Target, a 5'(3')-deoxyribonucleotidase from Pseudomonadota: MLTVFIDMDDVLCDYSSKIKVHKQKNPDNAFPQSVPGFFRSLEPMDGALAAVELLRKNTNVEVYILTAPSTKNPLSYTEKRLWVEDKFGYEMTHNLIICSHKGLLKGDILIDDHASGRGQEFFEGKLIQFGNEEYPNWEAVLMSLPI

Starting minibinder, 69 residues: SERARERMQDRILRDMLEAAERFARENAAIIASGKFGSRETRQARSDLRVATMLAARLRRSRRERARRQ

The target site includes a loop around Glu43 to Gly47, a helix from Ala48 to Lys57, and the following loop through Asn60. Alongside lie the helix bearing Glu139, Leu142 and Met143 and the tail ending at Ile147. The binder meets this surface with two helices.

All changes in binding reflect a computational model's assessment of predicted interfaces, so neither structures nor outcomes are measured. Each design is compared with the parent sequence, the best one up to that point. Edits always refer to binder residues.

Problem: How does the binder fare with Phe23Gln in helix 1 and Arg57Pro in helix 2?

Solution: It comes out far behind in the prediction. In the parent sequence, Phe23 rests against target Leu49 and Ala50, while Arg57 hydrogen-bonds to the target backbone at Leu142, Met143, Leu145 and Ile147. The variant cannot be placed reliably, and either edit could be responsible.

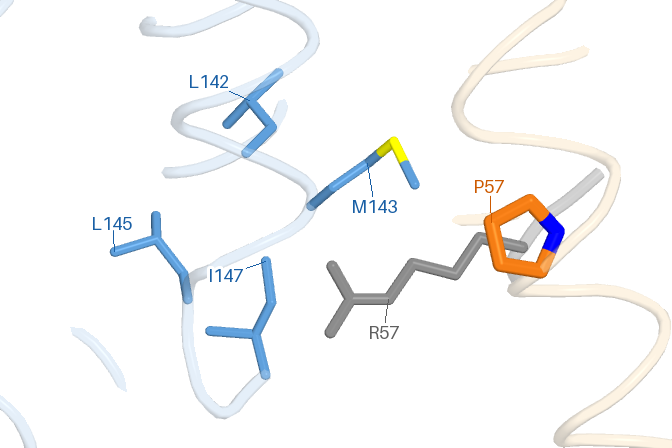
Arg57Pro overlaid on the parent pose, with the old side chain gray, the new one orange, and target Leu142, Met143, Leu145 and Ile147 blue. The close-ups each come from a single predicted structure, whose polar contacts are dashed; only those that persist from model to model count as bonds in the text.

Problem: What does Arg57Pro do alone?

Solution: Computed binding goes down sharply, even with binder Phe23 intact. The pose is uncertain, but proline cannot donate the hydrogen bonds that arginine gives the target backbone, and it may also distort helix 2.

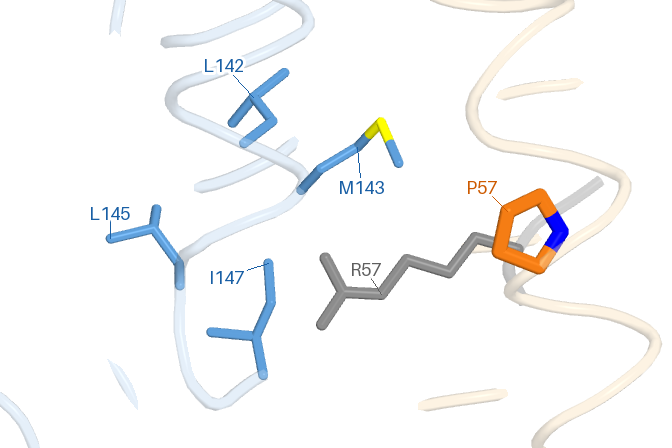
Arg57Pro superimposed on the parent pose beside target Leu142, Met143, Leu145 and Ile147.

Problem: What follows from Met16Ile in helix 1?

Solution: It is predicted to be very damaging. Binder Met16 lies against target Lys57 and Asn58, whereas the isoleucine design has no dependable placement. A flexible methionine may fit where isoleucine's bulk does not, though the contacts cannot establish this.

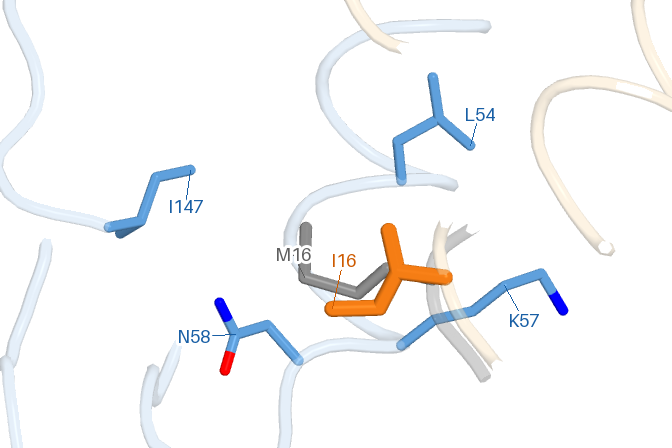
Met16Ile with target Leu54, Lys57, Asn58 and Ile147.

Problem: How does Arg57Asp compare with the parent sequence?

Solution: It is predicted to diminish binding greatly, and its pose is unresolved. Backbone carbonyls at the end of the target chain accept hydrogen bonds from arginine. A short, negatively charged aspartate probably offers them neither the reach nor the donor groups.

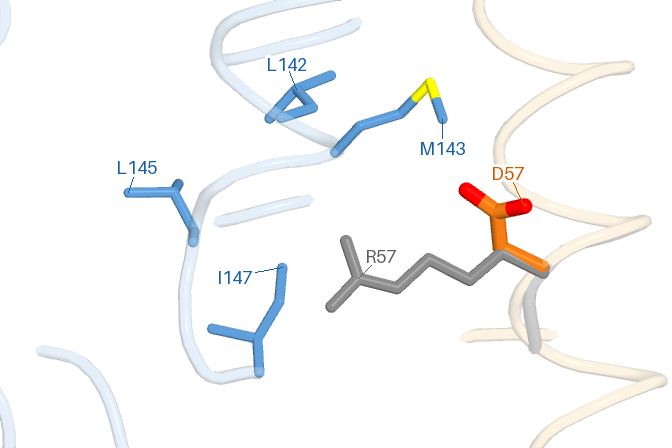
Arg57Asp set on the parent pose near target Leu142, Met143, Leu145 and Ile147.

Problem: And what about Arg57Glu?

Solution: This design also comes out far behind in the prediction, without a trustworthy pose. Glutamate reaches farther than aspartate but is likewise an acceptor, which suggests that added length cannot replace arginine's bonds to the target backbone.

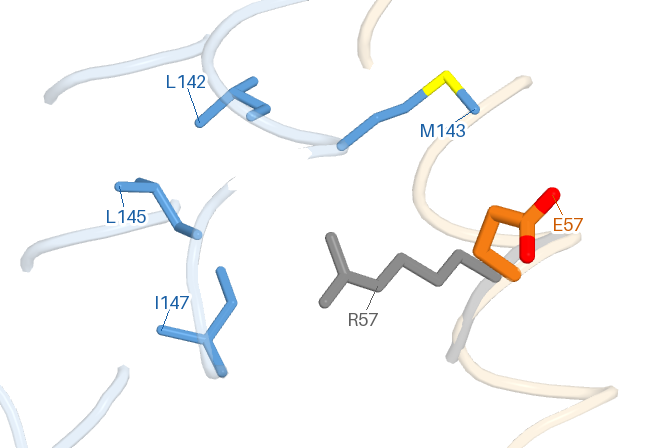
Arg57Glu overlaid on the parent pose with target Leu142, Met143, Leu145 and Ile147.

Problem: What happens with Arg49His and Leu54Met together in helix 2?

Solution: Computed binding goes down. In the parent sequence, Arg49 forms a salt bridge with target Glu139, and binder Leu54 touches the target's own Leu54. The shorter, mostly neutral histidine would probably lose that bridge, but the new pose is uncertain and neither edit is tested alone.

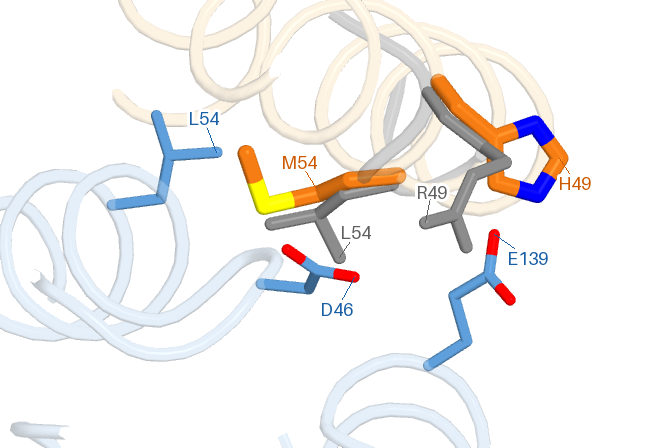
Leu54Met and Arg49His superimposed on the parent pose, with target Asp46, Leu54 and Glu139.

Problem: What is the effect of Arg57Leu?

Solution: The edit is predicted to be severely damaging, and no clear binding arrangement emerges. Leucine suits a helix and carries no negative charge, so the likeliest cause it shares with the earlier replacements is the loss of arginine's hydrogen bonds to the target.

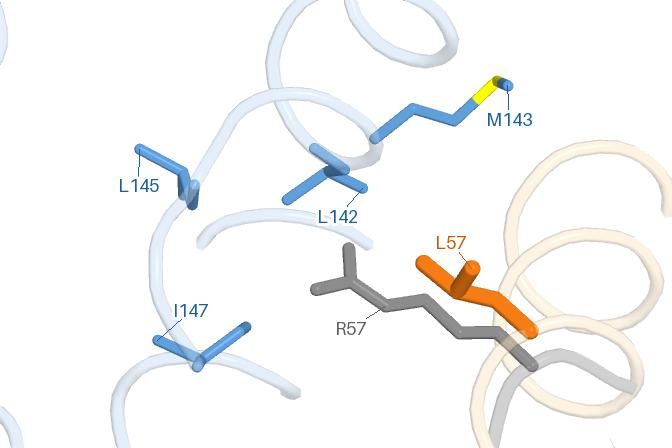
Arg57Leu beside target Leu142, Met143, Leu145 and Ile147.

Problem: Where does Arg57Ile leave the design?

Solution: It lands far behind in the prediction, with its placement in doubt. The target residues around binder Arg57 have hydrophobic side chains, but arginine bonds to their polar backbone, which an isoleucine side chain cannot do.

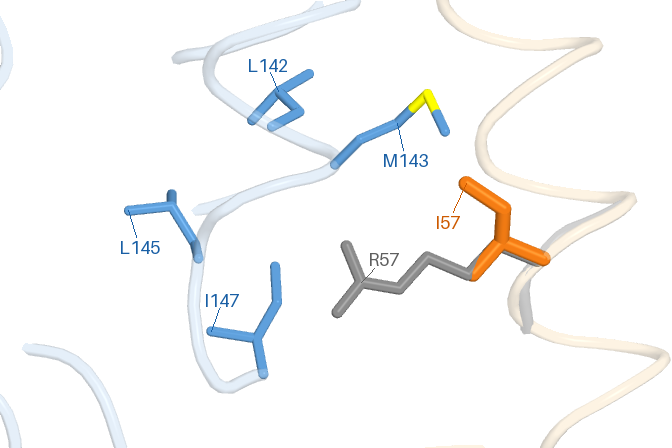
Arg57Ile set on the parent pose, with target Leu142, Met143, Leu145 and Ile147.

Problem: How does Gln9Phe, early in helix 1, turn out?

Solution: Computed binding goes down steeply. Binder Gln9 hydrogen-bonds to target Asn60, and the phenylalanine design finds no reliable pose. Replacing an amide with a large nonpolar ring plausibly removes that bond and crowds a polar loop.

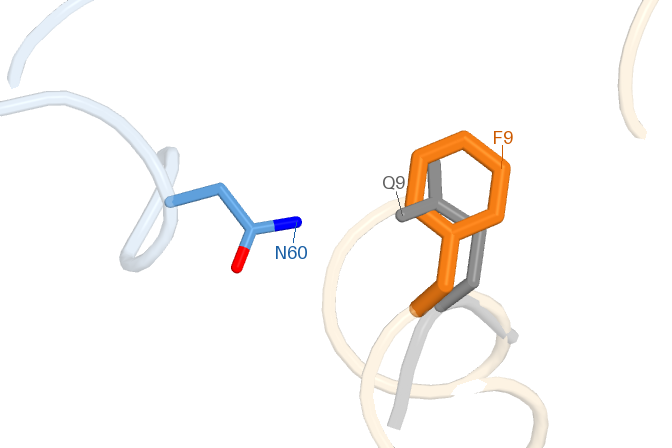
Gln9Phe overlaid on the parent pose next to target Asn60.

Problem: What does Met16Thr do?

Solution: It is predicted to be tolerated, and the parent sequence stays. Binder Thr16 keeps contact with target Asn58 but leaves target Lys57. Binder Phe23 shifts from target Leu49 to Leu54, and binder Val50 gains target Ala51 and Leu142, while packing against target Glu43 and Pro44 is lost. These changes may cancel. Threonine branches near the backbone just as isoleucine does, so branching alone cannot explain Met16Ile.

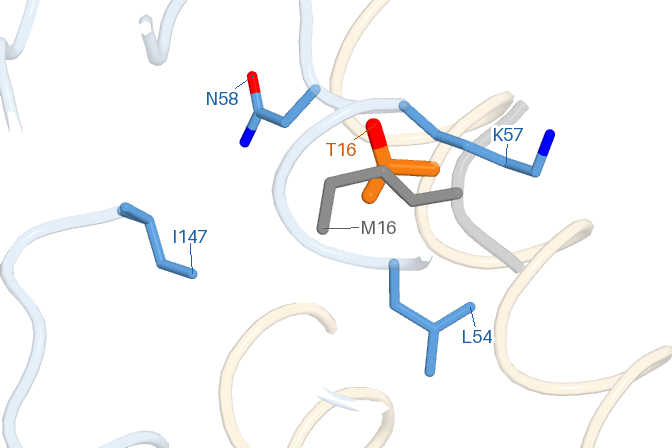
Met16Thr among target Leu54, Lys57, Asn58 and Ile147.

Problem: What follows from Met8Arg in helix 1?

Solution: It is predicted to boost binding greatly. Binder Met8 only grazes target Asn60, whereas Arg8 hydrogen-bonds to target Thr59 and Asn60, including the Thr59 backbone. A long side chain tipped with donors appears to suit this polar loop. The edit enters the parent sequence.

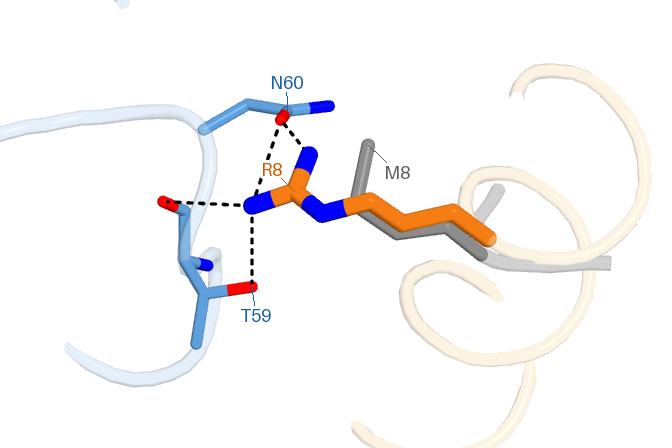
Met8Arg with target Thr59 and Asn60.

Problem: How do Ala24Met in helix 1 and Leu54Met in helix 2 fare together?

Solution: The pair comes out ahead in the prediction, and both are carried forward. Binder Met54 retains contact with target Leu54 and adds target Leu142, spanning the target's helices. Binder Phe23 also replaces binder Ala20 against target Leu54. Position 24 has no lasting target contact before or after, so Met54 offers the more visible explanation, but its contribution is not isolated, and it came out behind when paired with Arg49His.

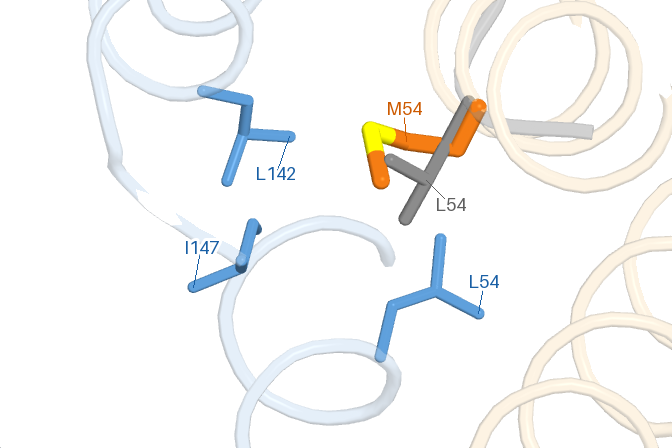
Leu54Met near target Leu54, Leu142 and Ile147.

Problem: What is the result of Val50Ser with Arg57Val in helix 2?

Solution: They are predicted to diminish binding severely, leaving the pose undetermined. Binder Val50 sits against target Gly47, Ala50 and Glu139, and a small polar serine may fill that space poorly. However, losing the hydrogen bonds of binder Arg57 and its packing against target Ile147 could account for the whole result.

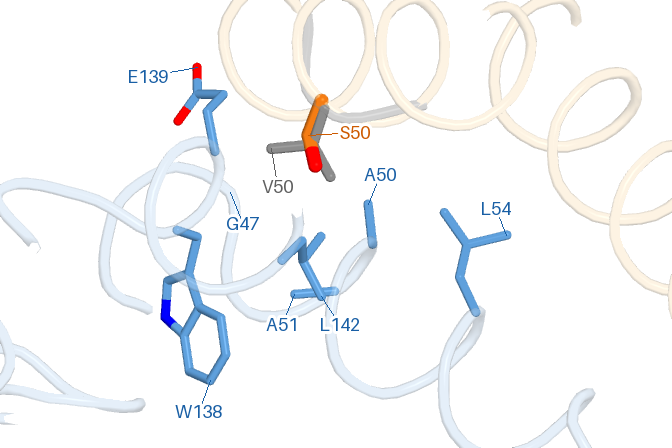
Val50Ser superimposed on the parent pose, with target residues including Gly47, Ala50, Glu139 and Leu142.

Problem: What happens with Ala19Val in helix 1 and Val50Phe in helix 2?

Solution: Computed binding goes down by a wide margin. Binder Val19 adds target Glu53 and Leu54 to its Lys57 contact, and binder Phe50 additionally reaches target Ala51, Trp138 and Leu142. Among other shifts, binder Phe23 moves from target Leu54 to Leu49, and target Asp46 trades a salt bridge with binder Arg42 for a hydrogen bond with binder Ser46. The added contacts do not explain the loss, though the extra bulk may spoil how the helices sit.

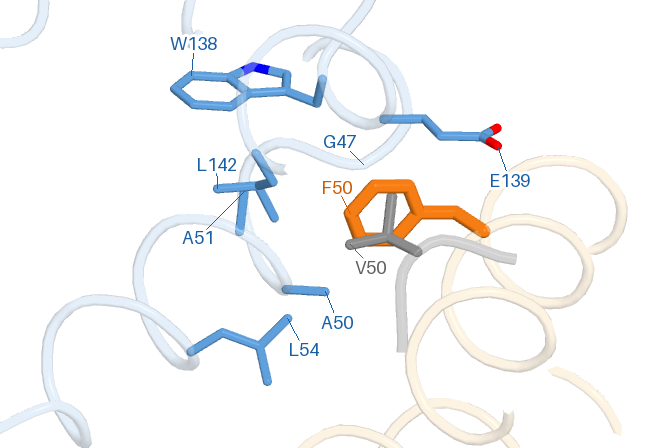
Val50Phe among target residues including Gly47, Ala51, Trp138 and Leu142.

Problem: What does Arg62Leu do, late in helix 2?

Solution: Computed binding is about unchanged, and the edit is not kept. Neither side chain consistently touches the target, which probably explains the indifference. Elsewhere, binder Ala20 regains target Leu54 and binder Arg8 loses its bond to the backbone of target Thr59.

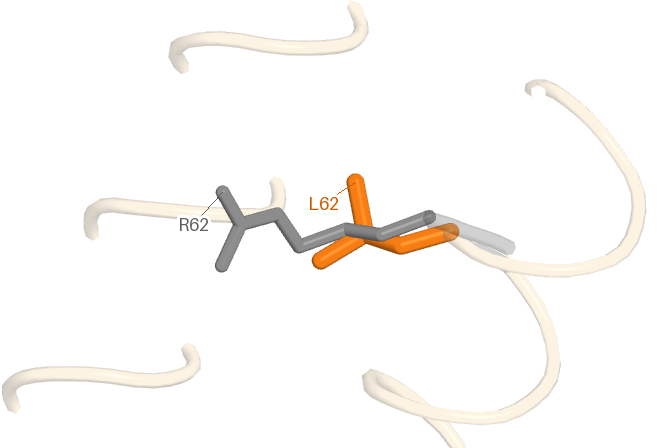
Arg62Leu, with no target residue near enough to draw.

Problem: How does Phe23Ile in helix 1 compare?

Solution: It is predicted to be advantageous and joins the parent sequence. Binder Ile23 keeps the ring's contacts with target Glu53 and Leu54 and adds target Ala50, while binder Arg22 gains a salt bridge to target Glu53. The smaller hydrophobic side chain may let helix 1 settle better against the target helix.

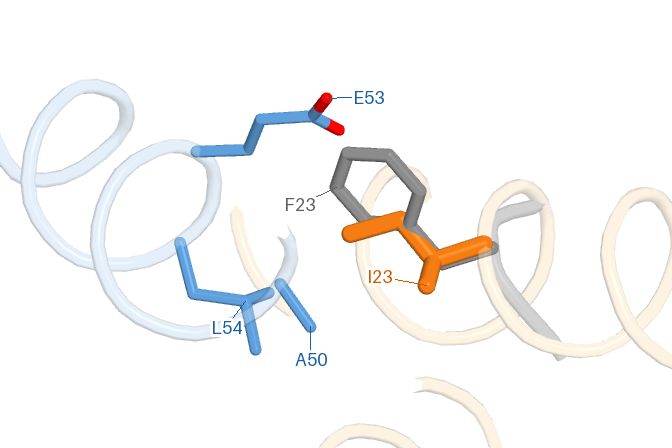
Phe23Ile beside target Ala50, Glu53 and Leu54.

Problem: What is the effect of Met53Arg in helix 2?

Solution: The design comes out level in the prediction and is not carried forward. Binder Met53 touches target Glu139, Leu142 and Met143; arginine gives up Leu142 but forms a salt bridge with Glu139. Binder Arg42 and Met54 gain packing, while interactions with target Glu43, Pro44 and Gly47 are lost, so gains and losses may balance.

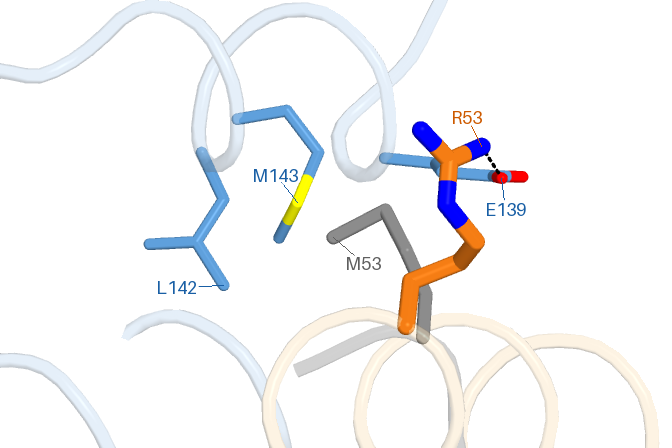
Met53Arg with target Glu139, Leu142 and Met143.

Problem: How do Arg22Lys in helix 1 and Asp47His in helix 2 turn out?

Solution: They are predicted to be tolerated, and the parent sequence stands. Binder Lys22 lacks arginine's salt bridge to target Glu53. Binder His47 rests on target Leu49 and Ala50 but loses aspartate's hydrogen bond to the Ala50 backbone, and binder Gln43 leaves target Pro44. Either these interactions contribute little or the new packing compensates.

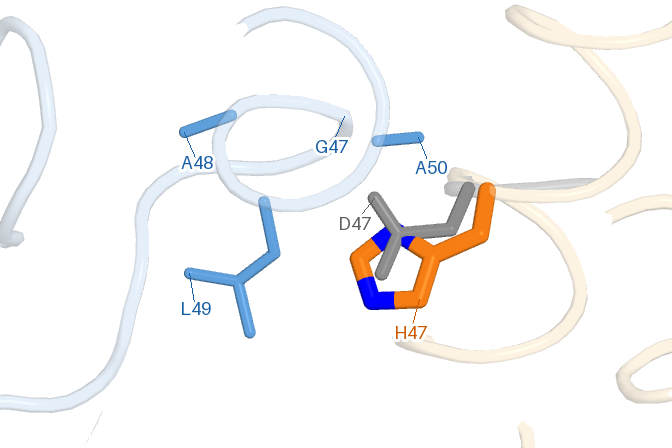
Asp47His near target Gly47, Ala48, Leu49 and Ala50.

The best design overall carries Met8Arg, Phe23Ile, Ala24Met and Leu54Met. Its interface is modelled with confidence, and it comes out far ahead of the starting binder in the prediction.

Final sequence: SERARERRQDRILRDMLEAAERIMRENAAIIASGKFGSRETRQARSDLRVATMMAARLRRSRRERARRQ

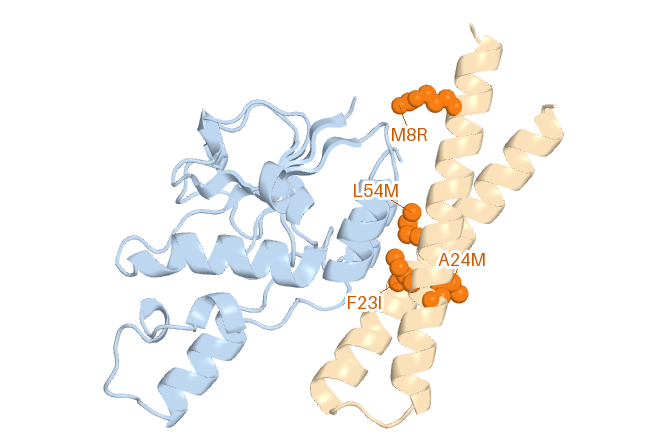
The whole final complex, with the target pale blue, the binder pale orange, and side chains that differ from the start as orange spheres.

For this target, the predictions favor hydrogen-bonding side chains beside a hydrophobic center. Binder position 57 calls for arginine against the backbone at the target's chain end, while binder Arg8 and Gln9 suit the target loop at Thr59 and Asn60. In the center, the favored binder residues are moderately sized: Ile23, Val50 and Met54 (introduced together with Met24), covering target Ala50, Leu54 and Leu142. Binder Arg49 is probably worth keeping opposite target Glu139.

The predictions leave room for binder Thr16, Arg53, Leu62, or Lys22 with His47. They argue against proline, acidic or aliphatic residues at binder position 57, phenylalanine at 9, isoleucine at 16, and enlarging positions 19 and 50 together, even though that touches more of the target.